# Swaps in a minibinder against a phage P1-related protein

The target is a phage P1-related protein from Candidatus Moranbacteria, or possibly one domain of it: MLKMPKLILLEDHDGNWEIYFEKVFGIFKKDFMAGNLKCNGINVIYIHNPEYKGKPFSFWHLISEGKIEDQRLPEIRRCERIGWPKAIIENSNDNSVKAWVVKRHNRKGKNQNRLCLCFGEWEYLVVLTVRKNLYVLCTAYPITFERRKYQLRKEYEEFRKKQTPPREAVSDAPSTAW

The starting binder has 76 residues: MKKYNFSESEYKSLDKLVEDLKKYKDDPEEFELTANFAKMLLREILRLHGLDPNPFPIDMSGEEMAEALLEVVKNR

Structure prediction before any mutation:
């Protein structure tokens, strides 16, 4: 069974929140900014701009929650699991990771495919935007609301009904990848 | 006035945030970032102790958070 990295706990970092926060960023830096992360052989990149306090947009988005971008607040469960997105991405073919593709409309009205990777029994979600030759980290978070788990399960089941089982799936969607 | 029984490490973290909020009072971007971390941290410490985090609601202003946090650490 796939084993997630140990949680980065506040109580394990004697000192102040500043030391803890820099540890969390250090993991993001190693996992996403080194330029060697792949999902099934396809490069995964992050979004750098806008940068704030020397840290890229994707990092701030990953550790925060909220619908309105300038009202997002850091959230401890996301910080604790900062190492989980890489582990899930690199092991997306493991039996404990559900993978499916969903179409989304961007603000320009154009379709974009999102690759969803969900660890465990609806425990943690990673979302990658599908581009021609790469994936872009969109978001990742622990799934804490039952309503959200239900929505994702329905989405996954609809995907499976339209496709053969994922490892056998053949899709005519132009940018879909497994 | 409520006294909390947080650990020494937890109070050390809160003390640092009080210090930083004072340090950054004239730097709005740094002040708001620090206040947002203070909200997250105090609410999480309360949850870890089985306490209601809502005396410190998410929509508290940075200035309100700075005052509230100071009272928390002073009354330990």

The target site combines a hydrophobic patch, including Trp17, Phe21, Trp60, Pro74 and Ile76, with charged residues such as Glu11, Asp14, Glu18, Lys53 and Arg77. The binder lays helix 2 across the patch, while helix 1 runs past target residues 14 to 18. Every structure here is computed, and every verdict on binding is a prediction rather than a measurement. Each swap is made in the current lead, the best binder so far.

1. Lys16Glu + Leu17Phe alters helix 1, where Lys16 grazes target Glu18 and Leu17 rests on target Trp17. Relative to the starting design, the pair is predicted to bind far worse, and no reliable placement emerges. Repulsion from Glu18 or crowding at Trp17 could be responsible, but the swaps cannot be separated.

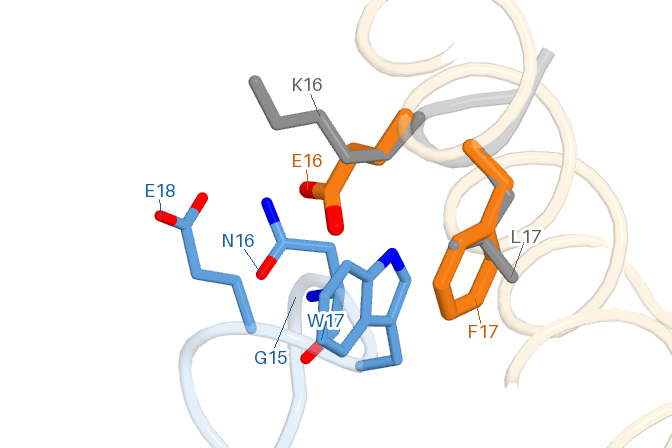
Lys16Glu + Leu17Phe laid onto the earlier pose near target Trp17 and Glu18, with old side chains gray, new ones orange and target residues blue. Here and below, any dashes link polar atoms that lie close in one sampled model; the text goes by what most predictions agree on, which may be fewer bonds.

2. Asp20Ser + Glu29Lys replaces an acid near target Glu18 and another that leans on target Tyr52 and hydrogen-bonds to it through the binder backbone. With both included, the binder is expected to outbind the starting design, and it becomes the current lead. Neither new residue keeps a steady contact, and binder Ile58 leaves target Leu73. Shedding negative charge near an acidic surface may outweigh these losses, though neither swap can be credited alone.

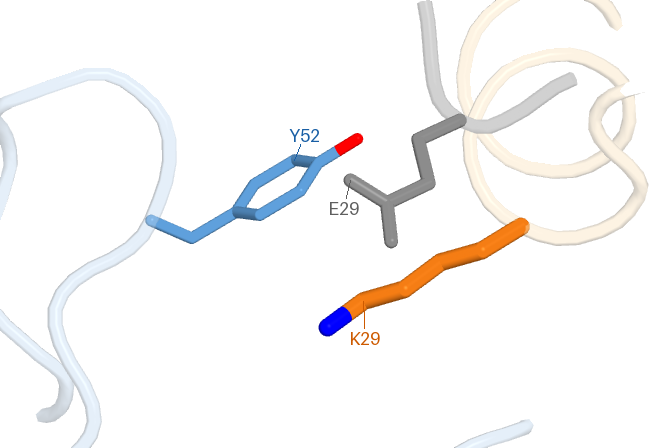
Glu29Lys beside target Tyr52.

3. Glu44Asp shortens a helix 2 residue that lies against target Leu10 and Ile76 and forms a salt bridge with target Arg77. The modeled complex suggests looser binding, so Glu44 stays. Asp44 keeps Ile76 and Arg77 but approaches target Glu75; the pose shifts, and helix 1 trades its hydrogen bonds to the target backbone for other contacts. Perhaps the shorter acid holds its bridge only by displacing the binder.

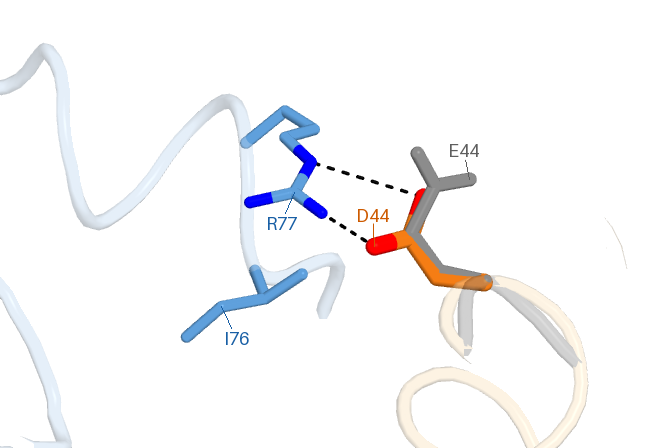
Glu44Asp with target Ile76 and Arg77, the old binder laid onto the new pose.

4. Ser9Asn changes a helix 1 residue that touches target Asp14 and hydrogen-bonds to its backbone. Relative to the current lead, it is predicted to bind better and is carried forward. Asn9 still meets Asp14 but lacks the hydrogen bond, and binder Leu41 and Glu44 lose touch with target Leu10. The contacts do not explain the gain.

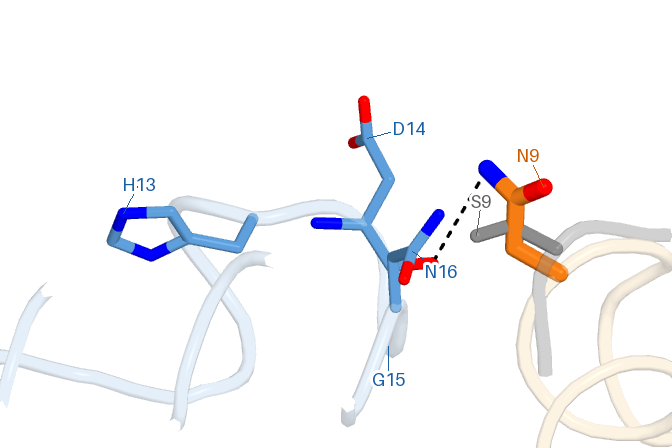
Ser9Asn beside target His13, Asp14, Gly15 and Asn16.

5. Glu32Arg reverses a charge on helix 2 that has no steady target partner. With it, the binder is expected to track the current lead closely, and the swap is not kept. Arg32 hydrogen-bonds to the backbone of target Asp70, and binder Asn36 to that of target Arg72. Such bonds may only repay the cost of displacing water and ordering a long side chain.

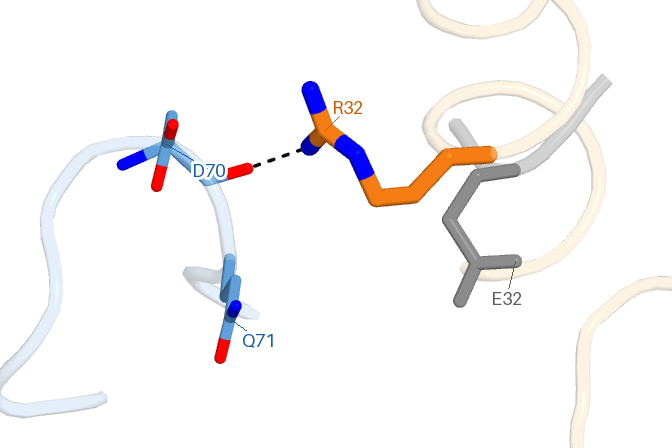
Glu32Arg with target Asp70 and Gln71.

6. Leu51Glu puts an acid at a binder loop position that makes no lasting contact with the target. The model suggests tighter binding, and this becomes the current lead. Glu51 also stays clear of the target, so any benefit is presumably indirect.

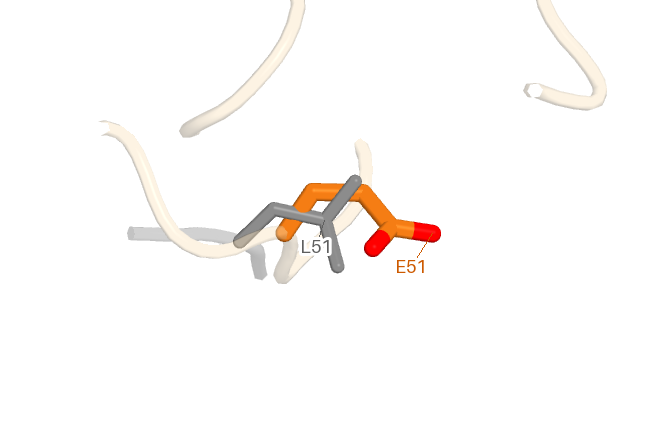
Leu51Glu, with no target residue close enough to draw.

7. Tyr24Ala + Glu44Arg trims a helix 1 ring that brushes target Lys53 and reverses the charge paired with target Arg77. Predicted binding is far worse than for the current lead, and the binder finds no convincing orientation. Setting arginine against arginine is a plausible cause, although losing the tyrosine may also matter.

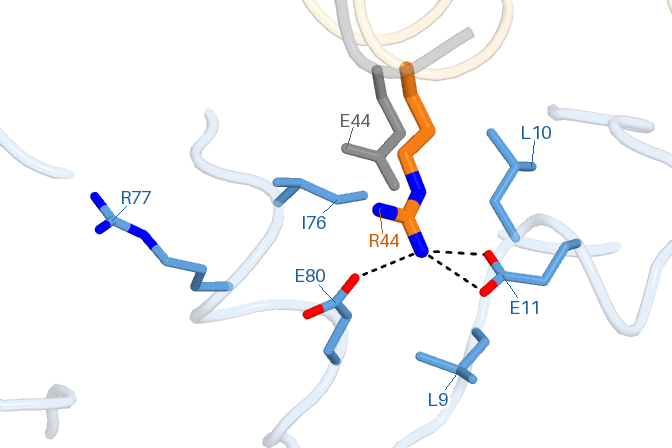
Glu44Arg among target Leu10, Glu11, Ile76, Arg77 and Glu80.

8. Asn9Lys places a positive charge where the asparagine meets target Asp14. Carrying it, the binder is expected to fall far short of the current lead. The model cannot place it with confidence, despite the apparently complementary charges. Since serine and asparagine are both accommodated, lysine may be too long to sit against this target loop.

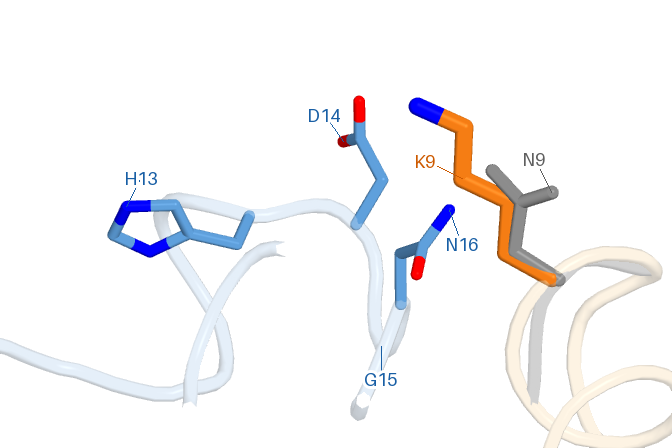
Asn9Lys laid onto the earlier pose near target His13 through Asn16.

9. Phe37Gln replaces the helix 2 ring nestled among target Trp17, Phe21, Trp60, Ile63 and Pro74. The modeled complex indicates weaker binding than the current lead. Gln37 only skims Trp17 and Pro74, and binder Asn36 and Met40 lose target Pro74 and Glu75, respectively. A smaller, polar amide probably fills this greasy hollow poorly.

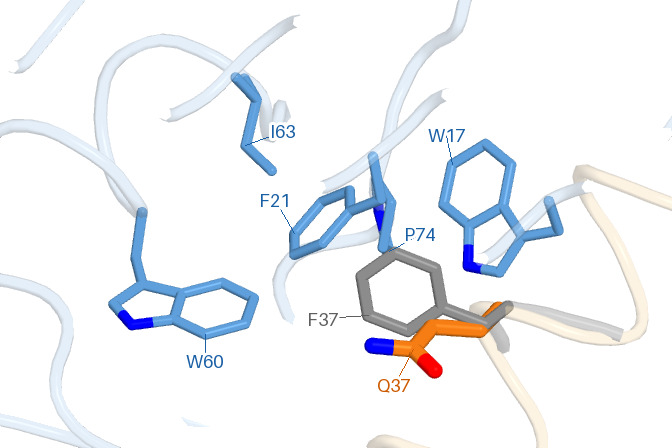
Phe37Gln with target Trp17, Phe21, Trp60, Ile63 and Pro74.

10. Glu10Gly removes a helix 1 side chain that lightly touches target Asp14 and Gly15. Against the current lead, it is predicted to bind far worse, with no dependable docking arrangement. Such faint contacts hardly explain the drop; glycine may instead destabilize the helix that presents binder Asn9 and Ser13.

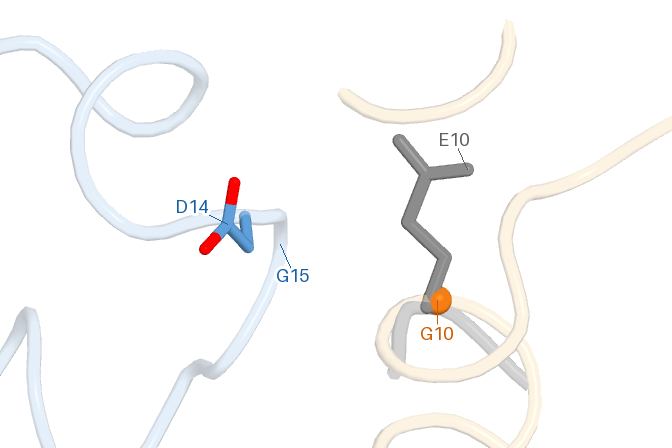
Glu10Gly laid onto the earlier pose beside target Asp14 and Gly15.

11. Asn9Lys + Glu44Asp changes both the contact with target Asp14 and the bridge to target Arg77. With this pair, the binder is expected to underperform the current lead by a wide margin. In a shifted pose, Lys9 lies against target Glu11, Asp44 keeps the bridge but nears target Glu75, and binder Ser13 loses its hydrogen bonds to the backbone of target Gly15 and Trp17. Each swap fares poorly alone, and their combination apparently pulls helix 1 out of register.

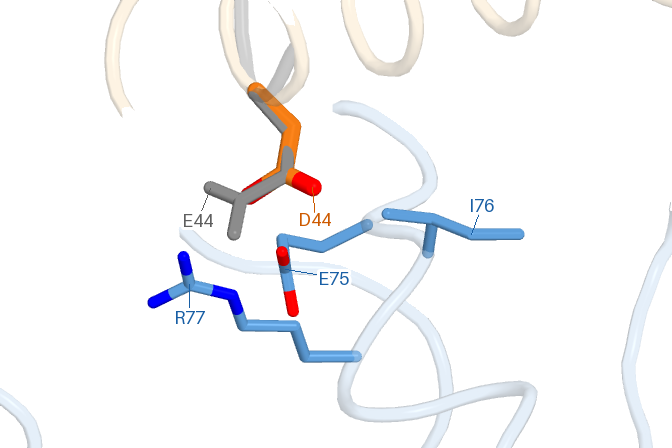
Glu44Asp with target Glu75, Ile76 and Arg77, the old binder laid onto the new pose.

12. Arg47Tyr removes a helix 2 positive charge that sits close to target Arg77. The model points to much looser binding than the current lead. Tyr47 scarcely reaches Arg77, and binder Glu44 is no longer near target Glu11. Fewer like-charge neighbors should help, so the contacts leave this unexplained; the arginine may suit the acidic surface beyond its immediate neighbor.

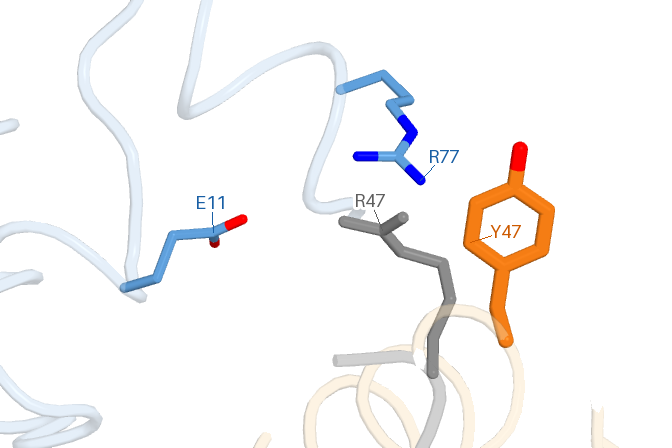
Arg47Tyr with target Glu11 and Arg77.

13. Met40Ile puts a branched side chain on helix 2, where methionine spans target Trp17, Pro74, Glu75 and Ile76. Relative to the current lead, computed binding is far worse. Ile40 touches only target Leu73, while binder Glu30 and Leu33 lose their packing against target Tyr52, and binder Asn36 leaves Pro74. Methionine's reach and flexibility seem to matter beyond hydrophobicity alone.

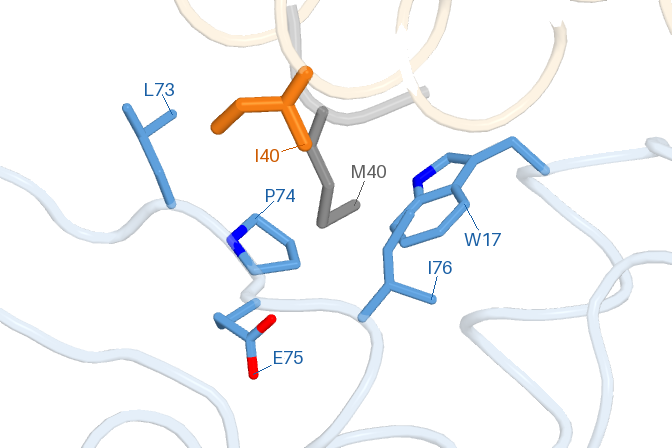
Met40Ile with target Trp17 and Leu73 through Ile76.

14. Glu44Gln neutralizes the acid that lies on target Ile76 and pairs with target Arg77, near target Glu11 and Glu80. With the amide, the binder is expected to trail the current lead badly, and its position becomes uncertain. Glutamine preserves length without charge and aspartate preserves charge without length, so this position appears to need both.

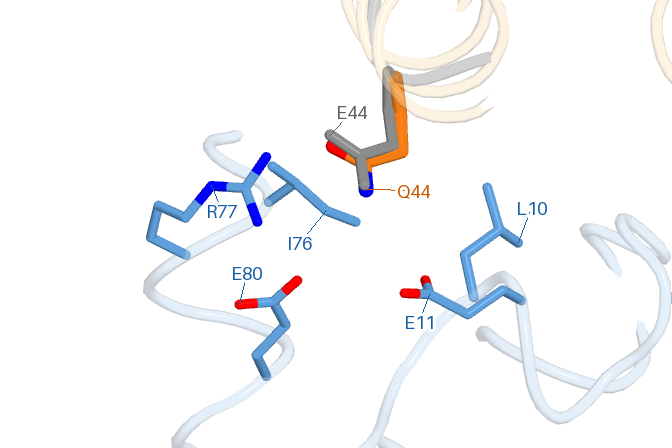
Glu44Gln laid onto the earlier pose among target Glu11, Ile76, Arg77 and Glu80.

15. Leu48Gln makes a helix 2 residue polar where it rests against target Glu11. The modeled complex suggests weaker binding, and the current lead stands. Gln48 keeps the contact and adds a hydrogen bond to Glu11, but binder Glu30 no longer lies against target Tyr52. The new bond may not compensate for losing leucine's nonpolar surface.

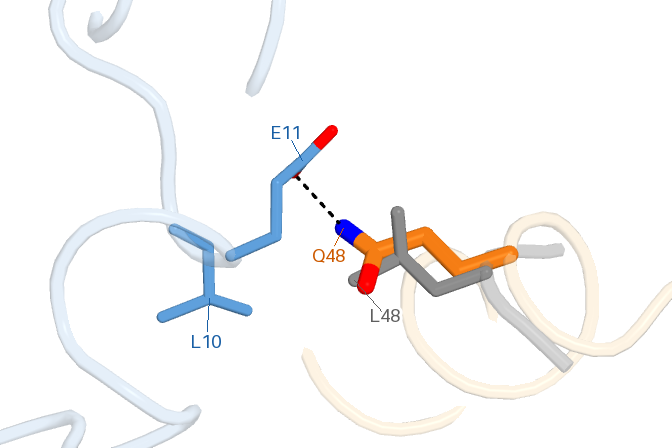
Leu48Gln beside target Leu10 and Glu11.

The best design is that of trial 6, carrying Ser9Asn + Asp20Ser + Glu29Lys + Leu51Glu. It has a confidently modeled interface and is predicted to bind far better than the start: MKKYNFSENEYKSLDKLVESLKKYKDDPKEFELTANFAKMLLREILRLHGEDPNPFPIDMSGEEMAEALLEVVKNR

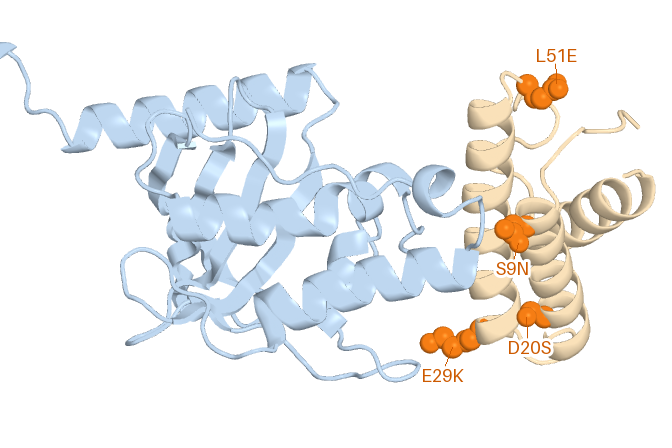
The final complex, target pale blue and binder pale orange, with side chains that differ from the start as orange spheres.

The predictions favor a binder with a hydrophobic face on helix 2: aromatic Phe37 in the hollow around target Trp17 and Trp60, long, flexible Met40 beside it, and leucine at 48. Binder Leu33 and Leu41 extend this face and Glu30 pairs with target Lys53, though none of these is varied here. Position 44 favors a full-length glutamate reaching target Arg77, and position 47 prefers arginine to tyrosine.

On helix 1, the models favor a compact asparagine at 9, Ser13 bonded to the target backbone, and glutamate over glycine at 10. Away from the main contacts, they favor Ser20 together with Lys29, and glutamate at 51. They argue against lysine at 9, the Glu16 and Phe17 pairing, glutamine at 37 or 48, isoleucine at 40, and shortening or neutralizing the acid at 44. An added hydrogen bond, or a like-charge neighbor removed, is not by itself enough to improve predicted binding.